# Mutating a minibinder against an ESAT-6-like protein

The starting design was a 68-residue minibinder modeled against an ESAT-6-like protein from Eubacteriales, possibly a single domain of it.

Target sequence: MADSIKISTQVLLDTATKVRNCNTNMDAKLQDIMKTMKDLDATWKSDAATAIIANMNALQPEFERYKTIVESYAKFLEKSAQSYEQTEQSVQTYADQFK

Starting binder: NPPPSPDSMLADIVNKYIEYFERGPLPPEAARKLVNLLLELVDDSMLDEEEKEFFKRKLRKIMRKAEQ

Two binder helices lay along a largely helical site. The first set Met9, Leu10, Ile13, Tyr17 and Tyr20 against a strip of target running from Tyr66 to Met56. The second placed Leu34, Leu37, Leu38 and Leu41 along target Thr36, Ile33 and Met26, and the loop between them rested on target Leu40 and Trp44. Binder Lys16 and Glu40 formed salt bridges with target Glu62 and Lys29, respectively.

All structures and outcomes here were predicted by computer, and none was measured in a laboratory. Each variant was built on, and compared with, the best design so far, called the template.

## L41F

The modeled complex suggested that L41F tightened binding. In the binder's second helix, leucine had lain against target Met26 and Lys29. Phenylalanine kept both and reached Phe63, so the larger ring probably filled spare hydrophobic space. This variant became the template.

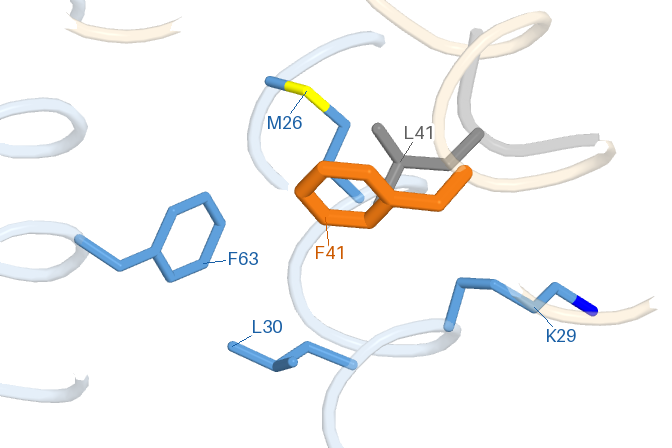
L41F beside target Met26, Lys29 and Phe63, with the old side chain gray, the new one orange and target residues blue. Dashes in these pictures mark polar contacts in a single prediction; the text follows the consensus of the predictions, so the two can differ.

## L37Y

L37Y was predicted to impair binding. One turn earlier in that helix, leucine had touched target Lys29, Asp32, Ile33 and Thr36, whereas tyrosine kept only Asp32 and Ile33. The flat ring may have fitted less closely in this setting, and the template stayed.

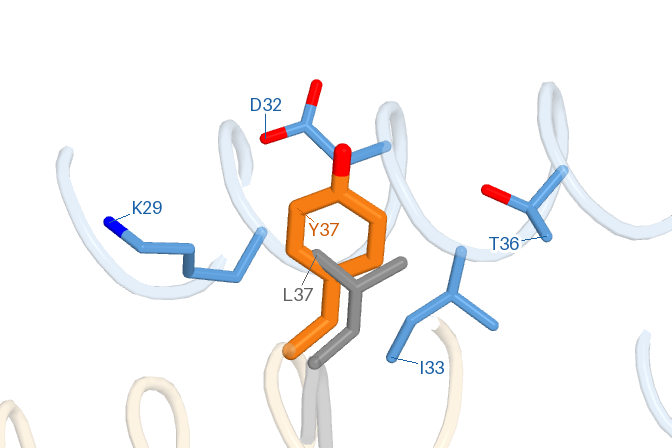
L37Y with target Lys29, Asp32, Ile33 and Thr36.

## P6A, L37Y and D44N

The P6A, L37Y and D44N mutant looked like an improvement in the model. Alanine, early in the first helix, kept target Tyr66 but gave up Ile69. Tyr37 made the same contacts as in the previous variant, and Asn44 stayed on target Asn25 while shedding a negative charge. The binder's tip also engaged target Tyr73, through Pro2 and a backbone hydrogen bond from Asn1.

All three mutations entered the template. No single one could be credited, but a mutation unfavorable alone had proved acceptable in company.

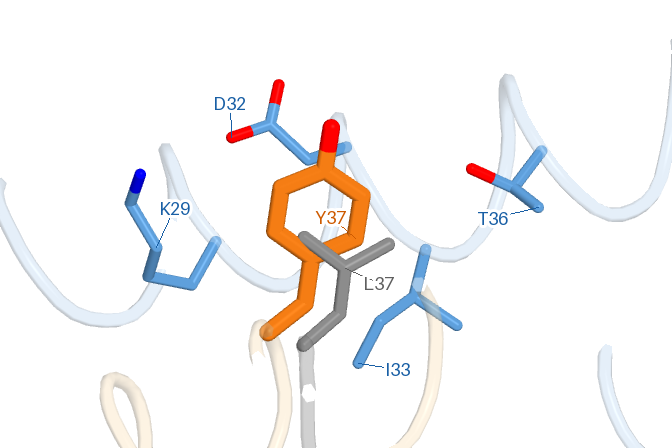
L37Y in the triple mutant, with target Lys29, Asp32, Ile33 and Thr36.

## P3A and L10Q

With P3A and L10Q present, the binder's predicted hold loosened sharply. Alanine lost the proline's contact with target Tyr73, and glutamine in the first helix kept Met26 but lost Tyr66. Binder Asn1 and Pro2 also left Tyr73. A smaller tip residue and a polar amide in a greasy patch were both plausible causes. Neither was kept.

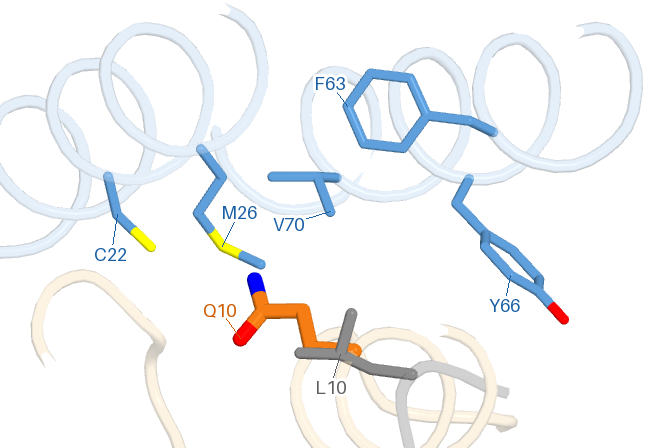
L10Q with target Met26, Phe63 and Tyr66.

## L26I

Modeling suggested that L26I greatly weakened binding. The loop leucine had rested on target Trp44, but the variant could not be placed reliably, so no contacts explained the result. Isoleucine branches closer to the backbone, which may have disturbed the loop. Leucine stayed.

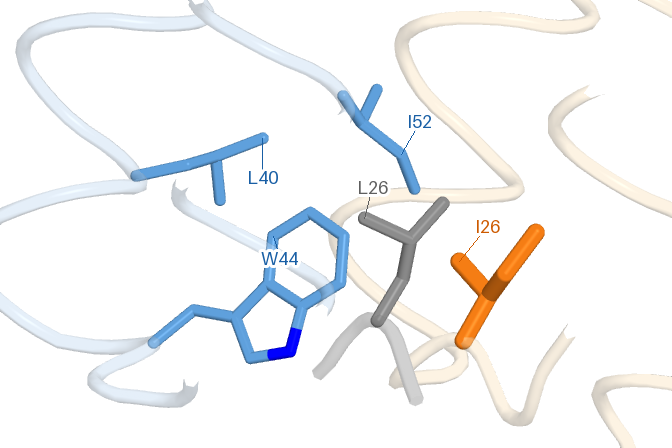
L26I near target Leu40, Trp44 and Ile52.

## F21K and G24M

F21K with G24M impaired predicted binding severely. Binder Phe21 had lain on target Met56, while Gly24 in the loop only grazed Ile52. No dependable pose emerged, and both mutations were dropped. A charge beside methionine could have been costly, as could losing glycine's freedom to turn.

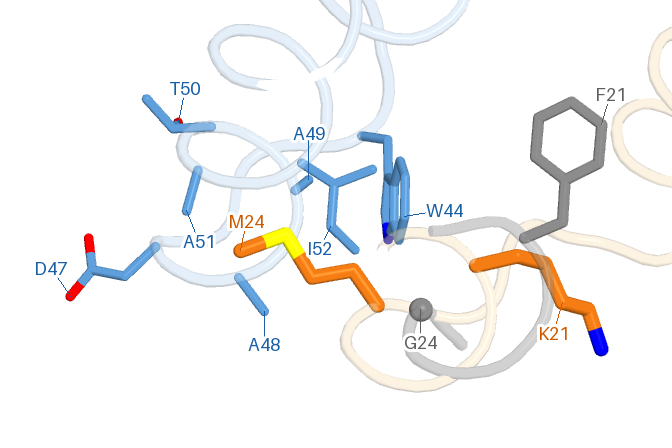
F21K and G24M laid onto the earlier design's pose, near target Trp44 and Ile52.

## Y37H and M46S

The Y37H and M46S mutant looked like a long step backward in the prediction. Histidine preserved contact with target Asp32 and Ile33. Just past the second helix, serine exchanged methionine's packing on target Lys18, Val19 and Cys22 for a hydrogen bond to Tyr66. That bond may have been poor compensation, although histidine could also have contributed. The template stood.

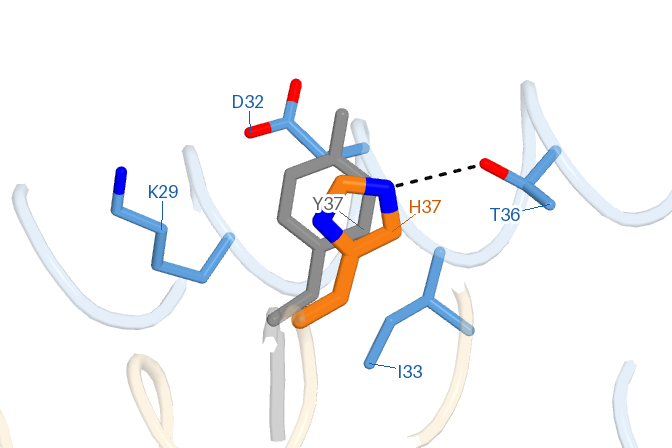
Y37H with target Lys29, Asp32, Ile33 and Thr36.

## Y17F and P25G

Once Y17F and P25G were present, the modeled grip tightened. Binder Tyr17 had touched target Leu30, Met56 and Leu59. Phenylalanine added Ile33 and Met34, perhaps settling further into this nonpolar pocket without the hydroxyl. In the loop, glycine replaced proline's packing on target Trp44 with a backbone hydrogen bond to it. Either could have helped, and both joined the template.

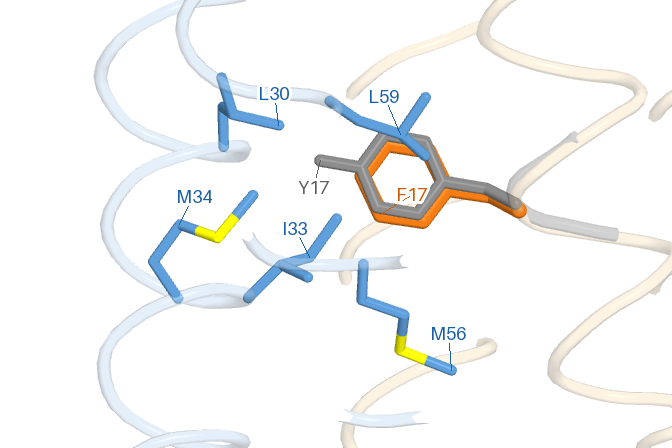
Y17F among target Leu30, Ile33, Met34, Met56 and Leu59.

## L10Y and M46Q

The model suggested that L10Y with M46Q loosened binding considerably. Leucine had nestled against target Met26, Phe63 and Tyr66, and methionine against Lys18, Val19 and Cys22. The variant had no trustworthy placement, leaving crowding by tyrosine and the polarity of glutamine as conjectures. It was discarded.

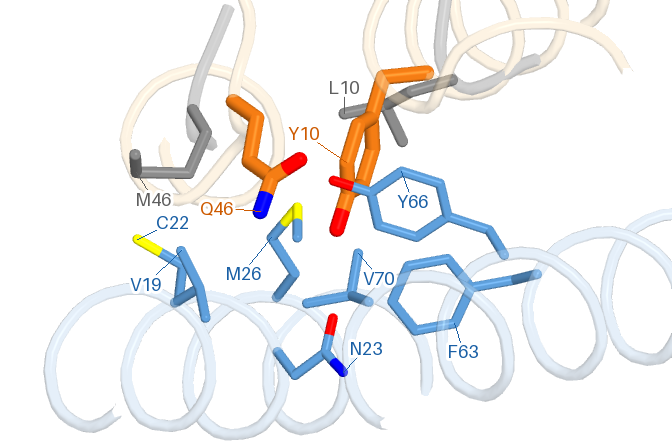
L10Y and M46Q laid onto the earlier design's pose, near target Val19, Cys22, Met26, Phe63 and Tyr66.

## F17Y and Y20I

F17Y with Y20I left predicted binding about where it was. Restoring tyrosine gave up target Ile33 and Met34. A turn further along, isoleucine kept target Asn55 and Met56 and traded Leu59 for Ile52, which binder Phe21 and Leu26 now also reached. These gains may have offset the losses, or the hydroxyl may have mattered little. The template was retained.

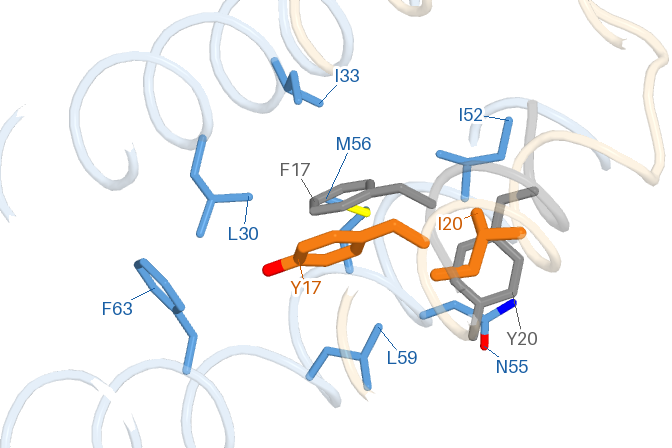
F17Y and Y20I with target Leu30, Ile33, Ile52, Asn55, Met56 and Leu59.

## Y20L

The Y20L mutant looked like a wash in the model. Leucine stayed against target Asn55 and Met56 while losing Leu59, suggesting that this position did not need an aromatic ring. With nothing gained, tyrosine remained.

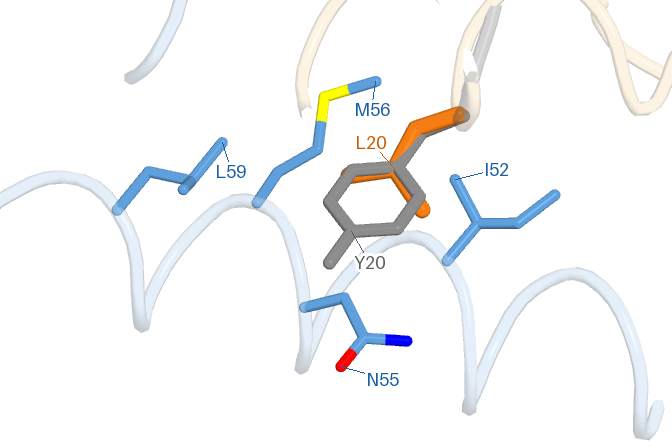
Y20L with target Asn55, Met56 and Leu59.

## F17W and P27E

Given F17W and P27E, the computed hold slackened greatly. Tryptophan, despite its size, lost target Ile33 and Met34. Glutamate in the loop kept target Trp44 but lost Leu40. The indole may have been too bulky for the pocket, or the charge unsuited to a hydrophobic patch. Both were set aside.

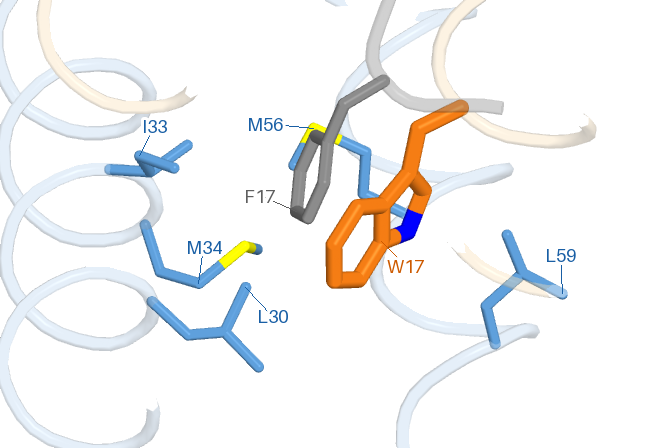
F17W among target Leu30, Ile33, Met34, Met56 and Leu59.

## F17L and F21L

The modeled complex indicated that F17L with F21L weakened binding. Binder Leu17 reached only target Met56 and Leu59, and Leu21 lost Met56 without finding a lasting partner. Both remained hydrophobic, so shorter reach was a likely explanation. The template kept its phenylalanines.

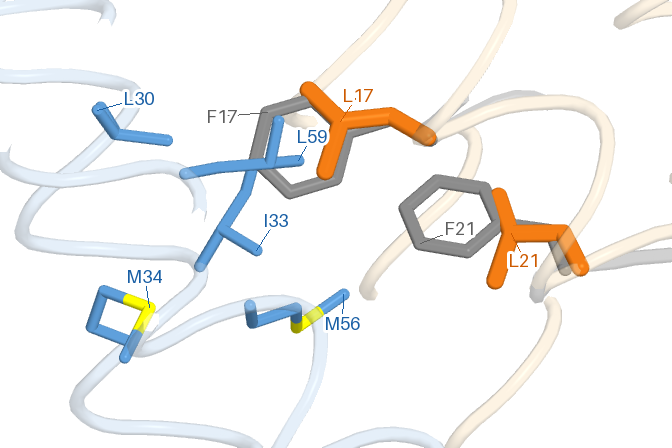
F17L and F21L with target Leu30, Ile33, Met34, Met56 and Leu59.

## P27V

P27V was predicted to impair binding badly. Proline had sat against target Leu40 and Trp44, but the valine variant yielded no credible pose to inspect. Since valine is also small and nonpolar, proline's constraint on the loop backbone may have been what mattered. Proline stayed.

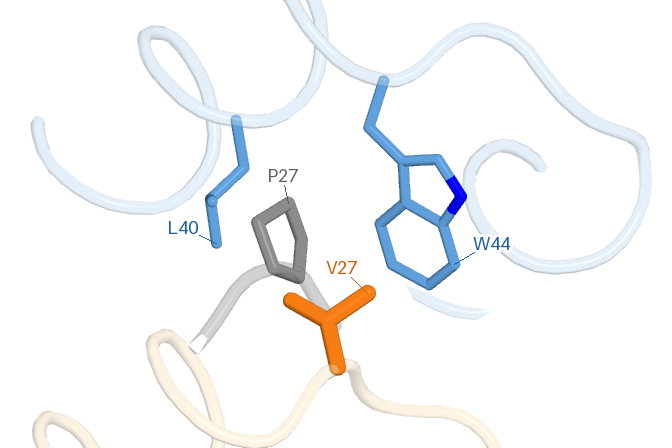
P27V near target Leu40 and Trp44.

## P27L and Y37E

In the prediction, the P27L and Y37E mutant was a major setback. Leucine held neither target Leu40 nor Trp44, again consistent with a need for proline. Glutamate kept target Asp32 and Ile33 and hydrogen-bonded to Thr36, but brought a negative charge near the aspartate. Neither mutation was carried forward.

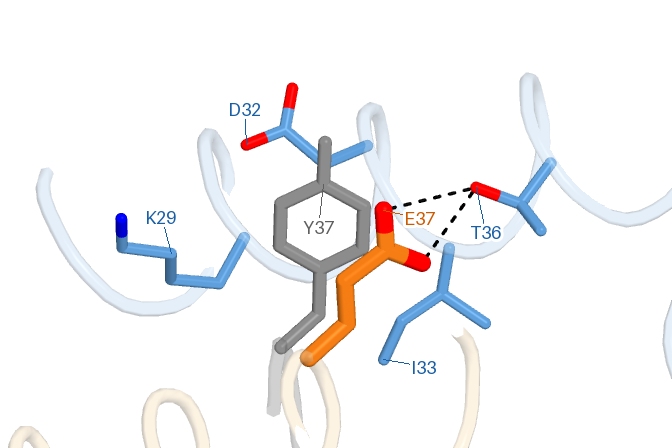
Y37E with target Lys29, Asp32, Ile33 and Thr36.

## P2V, L38M and N44F

With P2V, L38M and N44F in place, the expected grip loosened drastically. The original residues had touched target Tyr73, Ile33 and Asn25, respectively. The model could not position this variant with confidence, so the loss could not be traced to any site. The template was unchanged.

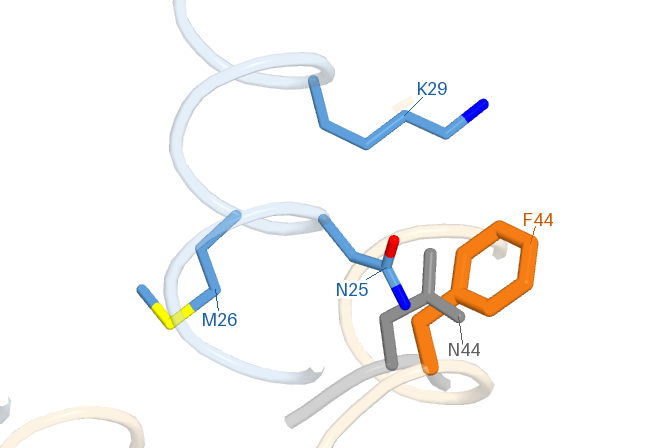
N44F near target Asn25, Met26 and Lys29.

## P3L, Y20N and Y37R

Modeling suggested that P3L, Y20N and Y37R together weakened binding. Leucine kept target Tyr73 but lost Ile69. Asparagine hydrogen-bonded to target Asn55 and the Ile52 backbone while leaving Met56 and Leu59. Arginine touched target Asp32 and Ile33, as tyrosine had, without forming a salt bridge. The new polar bonds apparently did not repay the lost packing, and the variant was dropped.

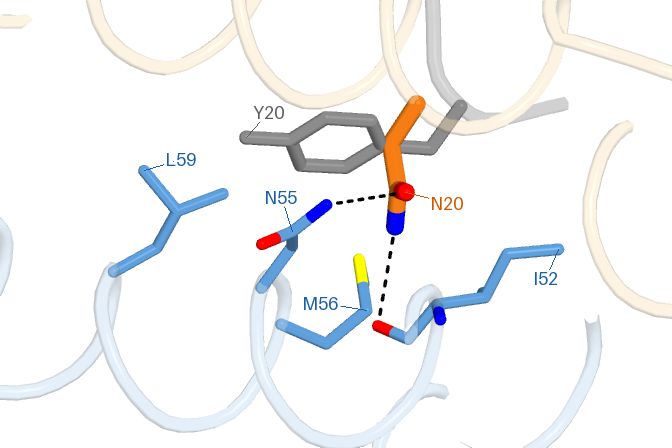
Y20N with target Ile52, Asn55, Met56 and Leu59.

## A6V and M9N

A6V with M9N lowered predicted affinity steeply. Valine stayed on target Tyr66. Asparagine, however, abandoned methionine's packing on target Arg65, Tyr66 and Ile69 for a hydrogen bond to Glu62. Losing that long nonpolar side chain was a plausible cause, though valine, which helices favor less than alanine, may have shared the blame. Neither was adopted.

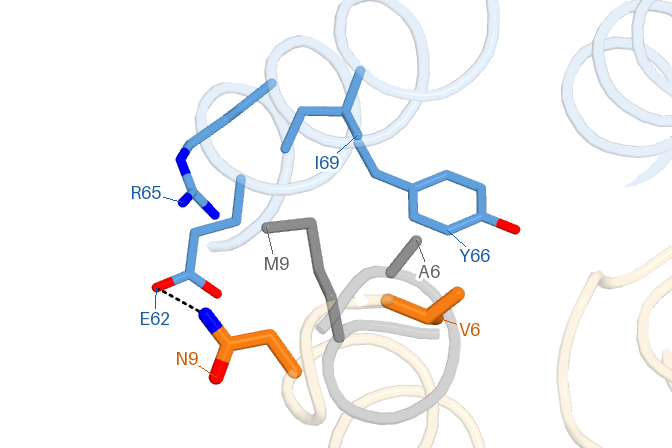
A6V and M9N with target Glu62, Arg65, Tyr66 and Ile69.

## L34I, Y37S and E40D

The L34I, Y37S and E40D mutant looked like a step backward in the model. Isoleucine preserved contact with target Ile33, Thr36 and Met37, and aspartate kept the salt bridge to Lys29. Serine lost target Asp32, while binder Phe17 slipped off Ile33 and Met34. Three second-helix residues less suited to helices may have subtly altered the fit. The template stood.

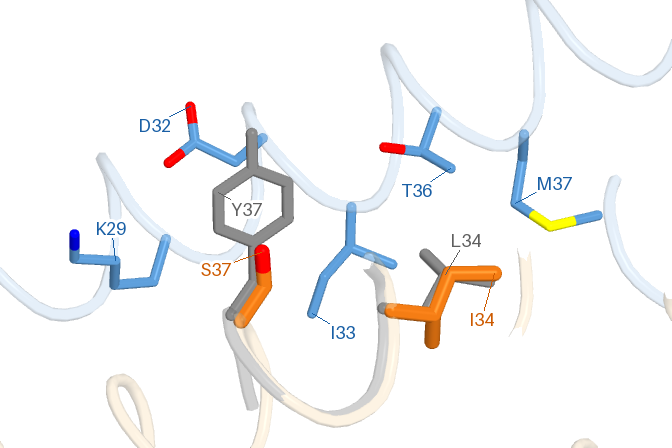
L34I and Y37S with target Asp32, Ile33, Thr36 and Met37.

## The resulting design

The best design overall carried P6A, Y17F, P25G, L37Y, L41F and D44N. Its interface was modeled with confidence, and it was predicted to bind far better than the starting design.

Final binder: NPPPSADSMLADIVNKFIEYFERGGLPPEAARKLVNYLLEFVDNSMLDEEEKEFFKRKLRKIMRKAEQ

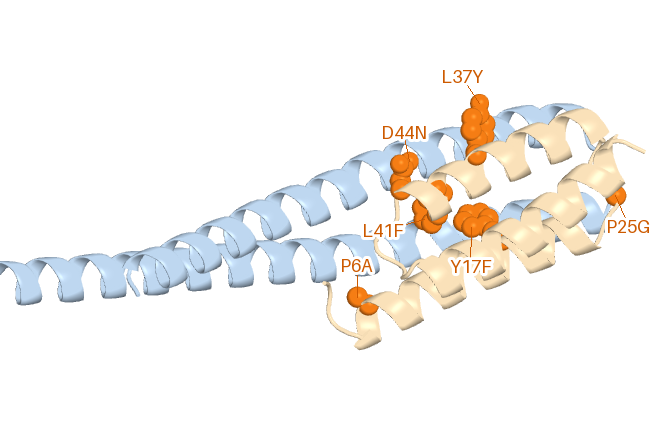
The whole final complex, with the target pale blue, the binder pale orange and side chains differing from the start as orange spheres.

## What the target wants from a binder

The predictions favored close hydrophobic packing along both binder helices. Phe41 reaching target Phe63 was the only gain isolated to one mutation. Around it, the preferred design placed Leu10 against target Met26, Phe63 and Tyr66, Met9 against Tyr66 and Ile69, and Met46 against Val19 and Cys22. Binder position 17 suited phenylalanine, or tyrosine in one combination, in the pocket between target Leu30 and Met56, with Phe21 alongside. Position 20 accepted aromatic or aliphatic side chains, while the value of Tyr37 depended on its companions.

In the binder's loop, the predictions favored Leu26 and Pro27 against target Trp44, with Gly25 supplying a backbone hydrogen bond. At the edges, the best design kept Pro2 and Pro3 on target Tyr73 and its salt bridges to Glu62 and Lys29.

The models argued against replacing binder Leu26 or Pro27, even conservatively. More tentatively, since those mutations came in groups, they disfavored tryptophan or leucine at position 17 and trading hydrophobic packing at positions 9, 10, 21 or 46 for polar side chains, even when a new hydrogen bond appeared.